How does a nanobody grip a surface where greasy side chains, charges and exposed backbone lie side by side? It must cover the first, complement the second and offer hydrogen bonds to the third. Our target is the biopolymer transport protein ExbD/TolR from Pseudomonadota, possibly a single domain of it. Every structure here is a computer model, and every binding outcome is a prediction drawn from those models.

Target sequence: MVTLVVDFDNSLTWNGQPINGEADLQAHLREIASGPEASRPEFHLQPNRLADYKTVIHVMADAQRLGVTKLVIVGQEQFADGK

Starting nanobody: QVQLQESGGGLVQAGGSLRLSCAASGRVSNILLRGWYRQAPGKERELVATINSSGKIYYADSVRGRFTIARDNAKNTVYLQMNSLNPEDTAVYYCNALAKRPGSRLFEFYWGQGTQVTVSS

Here is the predicted structure of the unmutated complex.
């Protein structure tokens, strides 16, 4: 399991470690999307309720584009499901 | 399982308009987010617009004010109205859906096959 936190200031934390820019995020995403499907970790997207919707949508779009297939959205499902 | 079918692409002169359609079939009640991506030759696929189940919308900065995303729940169809088109909008446009797997916390991504939009100067 890998957790990406999108914090209130839109900073990104990957398993408790800061992400430094979009290239760094994409490298992490490519890594977890590689190898046999059964061995790939779940990607848990955890947006803060004050995070910008634009930031969360861009992260989700990057994950999808780069081949992440095991997505969980934690806490703020309104970014994907307005219920 | 969700299936997506795009339509409405074609050739248009700069300044013109097109409306793309994306019909969804299969387990459509599990779809939580619908959207449009595009991929120009030699470029990576990029996000254009999304609409979630409550109607919350996102637009990329490059299309804001020119493109409008809308949905028709009775037809399970999402539209992308594209106005004031310019040659930089030339791309294959893909519709996309994010759906929750029943009985699971997992979300699954689905793509259409794409529709070509070509904007001539």
């Amino acid at each position: 399991m890998v957790t990406l936190v999108v914090d209130f200031d839109n900073s990104l934390t990957w398993n408790g470690q800061p992400i430094n820019g979009e290239a760094d995020l994409q490298a992490h995403l490519r890594e977890i999307a590689s190898g046999p499907e059964a061995s790939r970790p779940e990607f848990h997207l955890q947006p803060n309720r004050l995070a910008d919707y634009k930031t969360v949508i861009h992260v989700m779009a990057d994950a999808q584009r780069l081949g992440v297939t095991k997505l969980v959205i934690v806490g703020q499902e309104q970014f994907a499901d307005g219920k | 399982q969700v299936q997506l079918q795009e339509s409405g692409g074609g050739l248009v002169q700069a300044g013109g308009s097109l409306r793309l359609s994306c019909a969804a079939s299969g387990r459509v009640s599990n779809i939580l987010l619908r959207g449009w991506y595009r991929q120009a030759p030699g470029k990576e696929r990029e996000l254009v617009a999304t609409i979630n189940s409550s109607g919350k919308i996102y637009y990329a900065d490059s299309v804001r004010g020119r493109f409008t995303i809308a949905r028709d729940n009775a037809k399970n169809t999402v539209y992308l109205q594209m106005n004031s088109l310019n040659p930089e909008d030339t791309a294959v446009y893909y519709c996309n859906a994010l759906a929750k797997r029943p009985g699971s916390r997992l979300f699954e991504f689905y793509w259409g096959q794409g529709t070509q939009v070509t904007v001539s100067s």

Numbering runs sequentially along each chain, without an antibody scheme, and CDR1 to CDR3 are the nanobody's binding loops. Substitutions are always in the binder. Each design is compared with the baseline, the best so far, beginning with the starting nanobody.

## Design 1: position 57

Problem: Leucine goes in place of Ile57, a CDR2 residue that only grazes target Tyr53. True or false: this is predicted to cost some binding.

Solution: False; predicted binding is retained, and the baseline stands. Leucine grazes the same ring, so exchanging these isomers at the margin probably changes little.

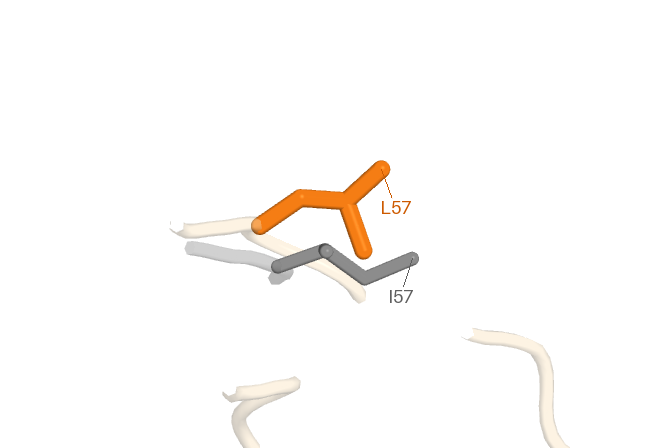
Leucine in place of Ile57, with the old side chain gray and the new orange; target residues, blue in close-ups, are too distant to appear. Dashes in these pictures mark polar contacts in a single prediction; the discussion ignores those that don't recur across predictions.

## Design 2: position 58

Problem: Arginine goes in place of Tyr58 in CDR2, which lies against target Tyr53, Lys54 and Ile57 and hydrogen-bonds to target His58. Any predicted binding penalty?

Solution: Yes, a large one, and we keep the tyrosine. The model finds no reliable docking arrangement. Plausibly, arginine gives up the ring's broad packing while bringing positive charge near target Lys54.

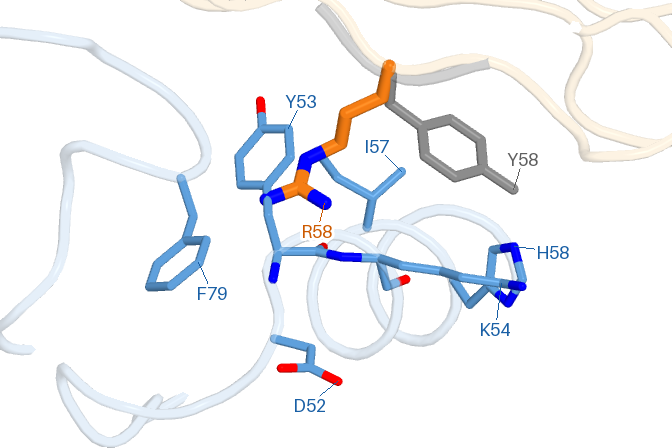
Arginine in place of Tyr58, overlaid on the earlier pose, near target Tyr53, Lys54, Ile57 and His58.

## Design 3: positions 50 and 54

Problem: CDR2 takes lysine in place of Thr50 and arginine in place of Ser54. The threonine brushes target Tyr53 and Ile57, and the serine brushes target Gly82. Is this variant predicted to be the better binder?

Solution: No, it is predicted far worse and is dropped. No trustworthy pose emerges. Two long cations may not fit where small residues sit, but we cannot assign the blame to either.

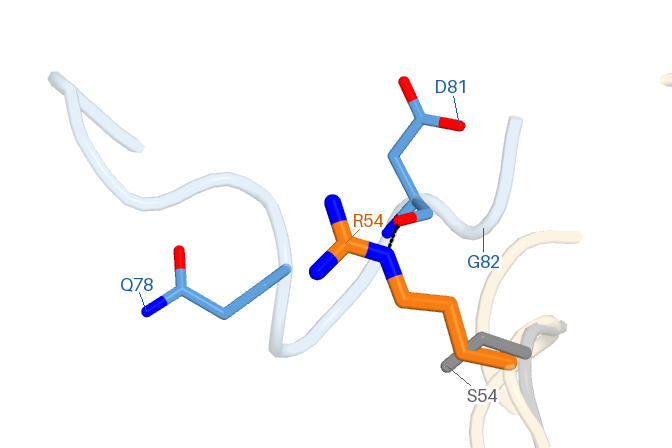
Arginine in place of Ser54, near target Gln78, Asp81 and Gly82.

## Design 4: position 52

Problem: Aspartate goes in place of Asn52 in CDR2, which hydrogen-bonds to the backbone of target Gln78. True or false: the model expects weaker binding.

Solution: False; predicted binding holds about level, and the baseline stays. Aspartate instead hydrogen-bonds to target Tyr53 and rests against target Phe79, while binder Phe109 leaves target Met60. The gains and losses may cancel.

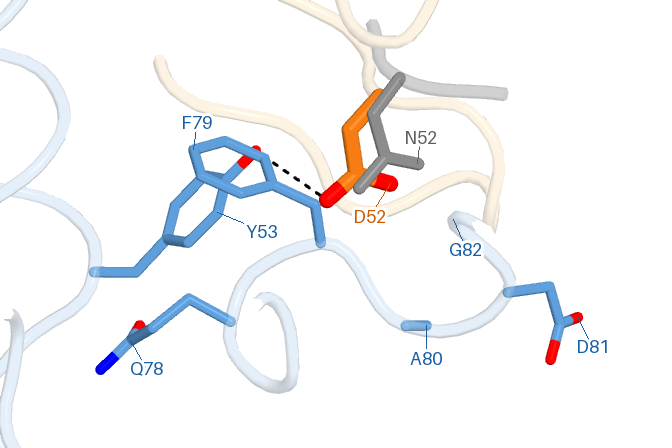
Aspartate in place of Asn52, near target Tyr53, Gln78 and Phe79.

## Design 5: positions 52 and 56

Problem: Now serine goes in place of Asn52, with its bond to the target's Gln78 backbone, and arginine in place of Lys56, which leans on target Tyr53. Any computed penalty from this CDR2 pair?

Solution: None; it is a predicted bonus, and this becomes the baseline. Ser52 touches target Phe79 and hydrogen-bonds to its backbone. Arg56 keeps the contact with target Tyr53 and bonds to both side chain and backbone of target Gln78. Binder Ser54 also gains bonds to target Phe79 and contact with Ala80. This richer network probably explains the gain, though neither substitution earns the credit alone.

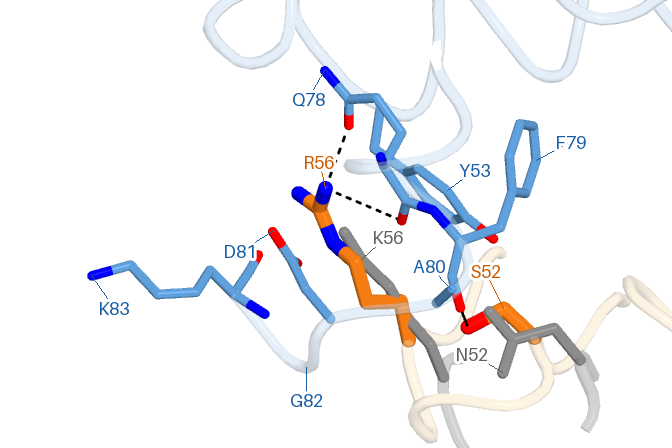
Serine in place of Asn52 and arginine in place of Lys56, near target Tyr53, Gln78, Phe79 and Ala80.

## Design 6: position 54

Problem: Glycine goes in place of Ser54, which bonds to the backbone of target Phe79 through both its own backbone and its hydroxyl, and touches target Ala80 and Asp81. Does the model favor this variant?

Solution: Yes, it is predicted better and becomes the baseline. Only the bond between backbones remains, so the contacts do not explain the gain. Perhaps glycine's conformational freedom lets the loop turn with less strain.

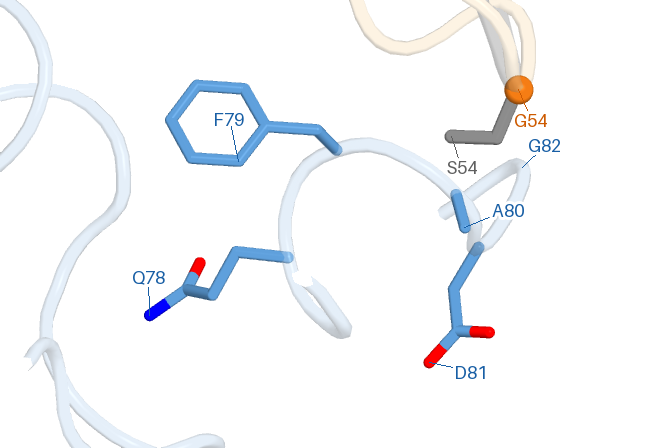
Glycine in place of Ser54, near target Phe79, Ala80 and Asp81.

## Design 7: position 56

Problem: Histidine goes in place of Arg56, which now lies against target Tyr53 and Lys83 and hydrogen-bonds to target Gln78 and the Lys83 backbone. True or false: some predicted binding is lost.

Solution: True, so arginine stays. Histidine touches target Tyr53 and Asp81 but makes neither hydrogen bond, probably for lack of reach. Binder Phe109 also slips off target Met60.

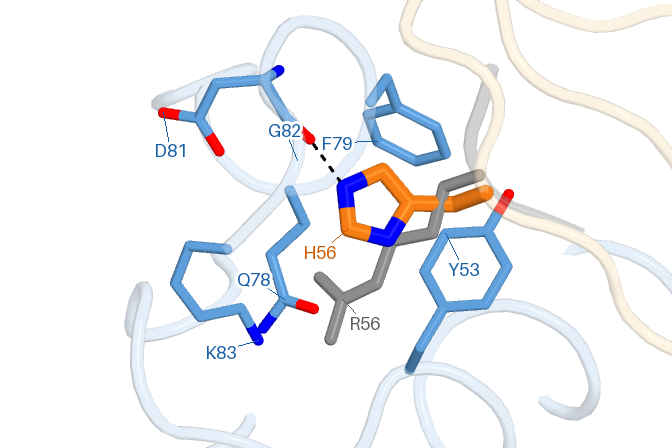
Histidine in place of Arg56, near target Tyr53, Gln78, Asp81 and Lys83.

## Design 8: position 56

Problem: Proline goes in place of the same Arg56, with its contacts to target Tyr53, Gln78 and Lys83. Any penalty in the prediction?

Solution: Yes, a predicted penalty, and the baseline is unchanged. Proline touches target Tyr53 and bonds to it through the backbone, while binder Ser52 shifts its hydrogen bond from target Phe79 to that tyrosine. Losing arginine's long hydrogen-bonding arm is again a likely cause.

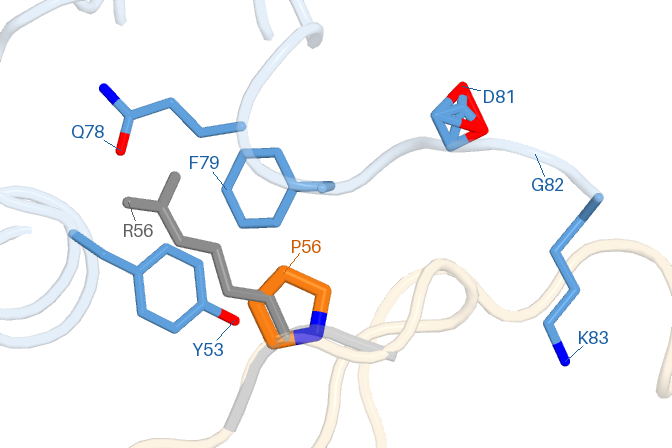
Proline in place of Arg56, near target Tyr53, Gln78, Phe79 and Lys83.

## Design 9: position 109

Problem: In CDR3, tryptophan goes in place of Phe109, which sits against target Met60, Gln64 and Leu71. Is this variant expected to bind better?

Solution: Yes, it is predicted better, and we adopt it as the baseline. Tryptophan contacts target Met60 and Gln64 but not Leu71, and binder Leu98 leaves target Met60. The broader ring may cover this helix more snugly, though the contacts alone show no advantage.

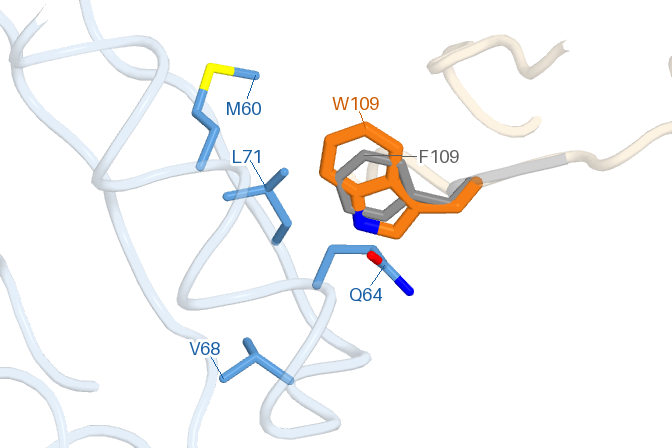
Tryptophan in place of Phe109, near target Met60, Gln64 and Leu71.

## Design 10: positions 53 and 105

Problem: Leucine goes in place of Ser53 in CDR2, and tyrosine in place of Arg105 in CDR3. The serine bonds to the target's Phe79 backbone; the arginine forms a salt bridge with target Glu42 and touches Val72. True or false: modelled binding suffers.

Solution: False; it is predicted about the same, so neither is carried forward. Leu53 bonds to target Phe79 through its backbone, and Tyr105 hydrogen-bonds to target Glu42 while touching it and Val72. Both keep their partners by different chemistry, which may explain the tie.

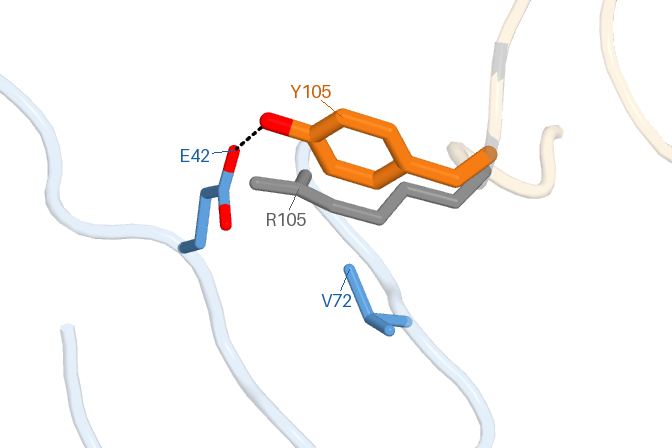
Tyrosine in place of Arg105, near target Glu42 and Val72.

## Design 11: positions 106 and 109

Problem: CDR3 takes valine in place of Leu106, which touches target Glu42 and Lys70, and phenylalanine in place of Trp109, which covers target Met60 and Gln64. Any predicted penalty?

Solution: None, and no bonus either, so the baseline stands. Val106 reaches only target Lys70, while Phe109 meets target Gln64, Thr69 and Leu71. Binder Leu98 moves from target Leu71 to Met60, and binder Glu108 meets target Lys70. This repacking may offset the smaller ring, so tryptophan's advantage seems to depend on its neighbors.

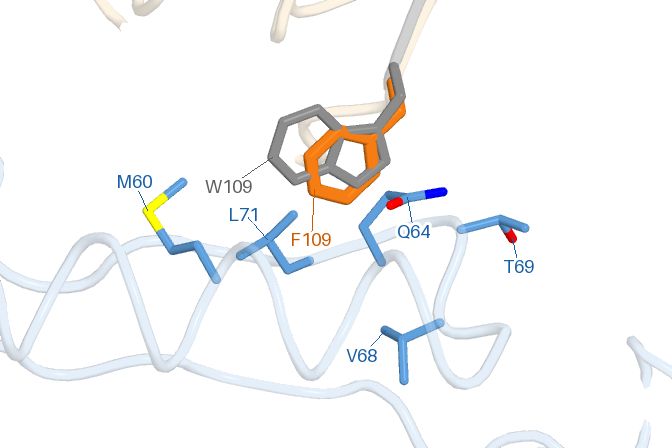
Phenylalanine in place of Trp109, near target Met60, Gln64, Thr69 and Leu71.

## Design 12: positions 58 and 109

Problem: Phenylalanine goes in place of both Tyr58 and Trp109. The tyrosine lies on target Tyr53, Lys54, Ile57 and His58, bonding to the histidine; the tryptophan covers target Met60 and Gln64. Does the model prefer this variant?

Solution: No, it is predicted worse and is set aside. Phe58 keeps its other partners but, lacking a hydroxyl, loses target His58. Phe109 touches target Met60, Gln64 and Leu71. The missing hydrogen bond is a reasonable suspect, but this design also undoes an earlier gain.

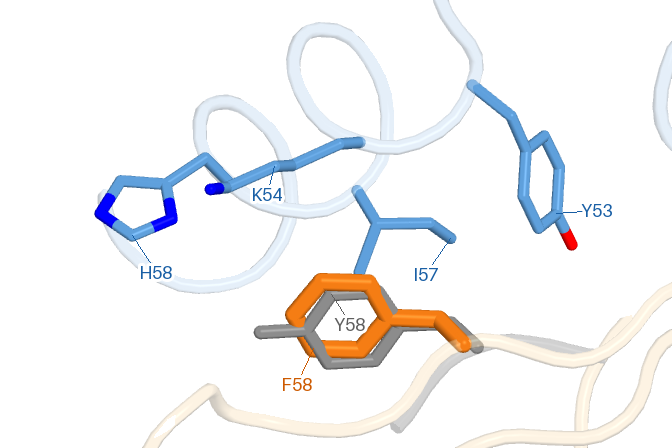
Phenylalanine in place of Tyr58, near target Tyr53, Lys54, Ile57 and His58.

## Design 13: positions 32 and 52

Problem: Threonine goes in place of Leu32 in CDR1, and aspartate in place of Ser52. Both original residues touch target Phe79, and the serine bonds to its backbone. True or false: the pair is predicted to cost binding.

Solution: True, and the predicted loss is large, so both are discarded. Thr32 hardly reaches target Phe79, and Asp52 still touches it but bonds to target Tyr53 instead. Binder Leu33 loses target Phe79, and binder Arg56 loses its bond to target Gln78. Since aspartate is tolerated in Design 4, the cause may be threonine, the remodelled CDR2 around the aspartate, or both.

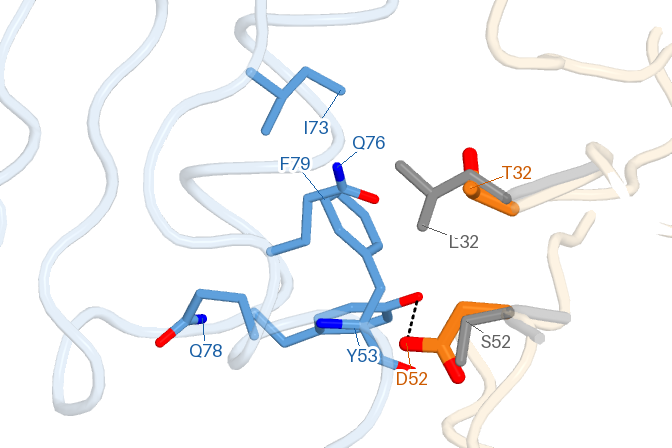
Aspartate in place of Ser52 and threonine in place of Leu32, near target Tyr53, Gln78 and Phe79.

## Design 14: position 107

Problem: Tryptophan goes in place of Phe107 in CDR3, which pairs backbones with target Leu71 and rests on target Leu71, Ile73 and Gln76. Any computed penalty?

Solution: None is predicted, nor any bonus, and phenylalanine stays. Tryptophan preserves the backbone bond and trades target Gln76 for Val72, which binder Arg105 loses. Either ring apparently covers this hydrophobic strand adequately.

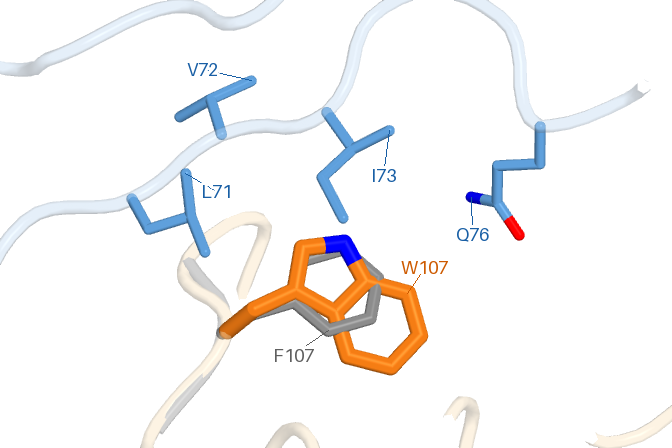
Tryptophan in place of Phe107, near target Leu71, Val72, Ile73 and Gln76.

## Design 15: position 32

Problem: Methionine goes in place of Leu32, which rests against target Phe79. Is this the better binder in the model?

Solution: No, it is predicted comparable, and the baseline holds. Methionine keeps target Phe79 and extends to Ile73 and Gln76. Ordering its more flexible chain may cost what the added contact gains.

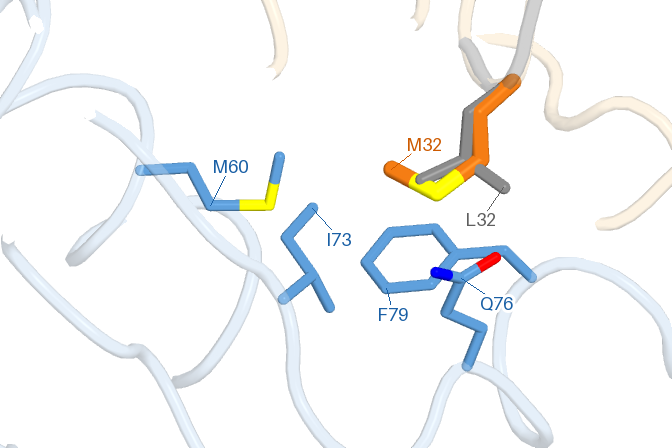
Methionine in place of Leu32, near target Ile73, Gln76 and Phe79.

## Design 16: positions 56 and 58

Problem: Tyrosine goes in place of Arg56, which touches target Tyr53 and bonds to Gln78. Phenylalanine goes in place of Tyr58, which lies along the target's Tyr53 helix and bonds to its His58. True or false: predicted binding falls.

Solution: True, and neither is kept. Tyr56 contacts target Tyr53, Gln78 and Phe79 and bonds through its backbone to the target tyrosine, while Phe58 retains its packing. The hydrogen bonds to target Gln78 and His58 both vanish, probably to the design's cost, though we cannot separate their effects.

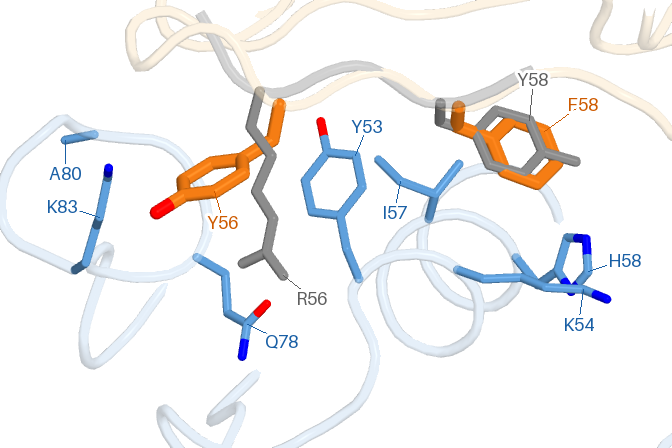
Tyrosine in place of Arg56 and phenylalanine in place of Tyr58, near target Tyr53, His58 and Gln78.

## What the target asks of a binder

The overall best is Design 9, carrying Ser52, Gly54, Arg56 and Trp109. It is predicted to bind far better than the starting nanobody, with a confidently modelled interface.

Final nanobody: QVQLQESGGGLVQAGGSLRLSCAASGRVSNILLRGWYRQAPGKERELVATISSGGRIYYADSVRGRFTIARDNAKNTVYLQMNSLNPEDTAVYYCNALAKRPGSRLFEWYWGQGTQVTVSS

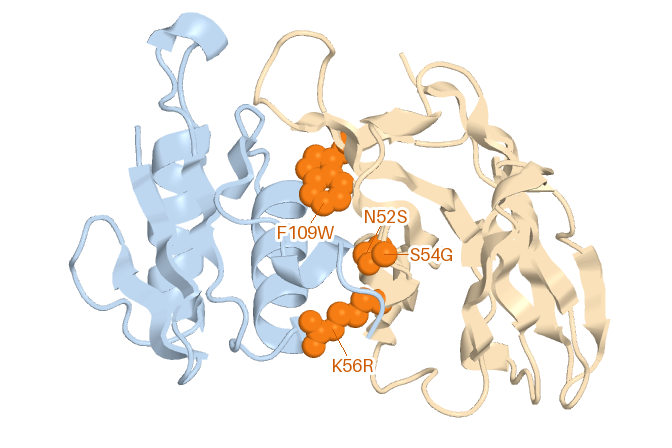
The final complex, with the target pale blue, the binder pale orange and the side chains that differ from the start as orange spheres.

In CDR2, the predictions favor small residues against the target's Phe79 backbone, with glycine at 54 and serine at 52 accompanied by arginine at 56, which reaches target Gln78. They favor tyrosine at 58, whose ring lies on the target helix and whose hydroxyl meets target His58.

Elsewhere they favor hydrophobic cover: leucine or methionine at binder 32 against target Phe79, either aromatic tested at 107 on the target's Leu71 strand, and tryptophan at 109 over target Met60 and Gln64, although phenylalanine with Val106 does about as well. Framework salt bridges, from binder Glu44 to target Arg65 and binder Asp61 to target Lys54, complete the modelled grip but remain untested.

The predictions disfavor arginine at binder 58, long cations at 50 and 54 together, Thr32 paired with Asp52, and substitutions that give up the hydrogen bonds from 56 and 58.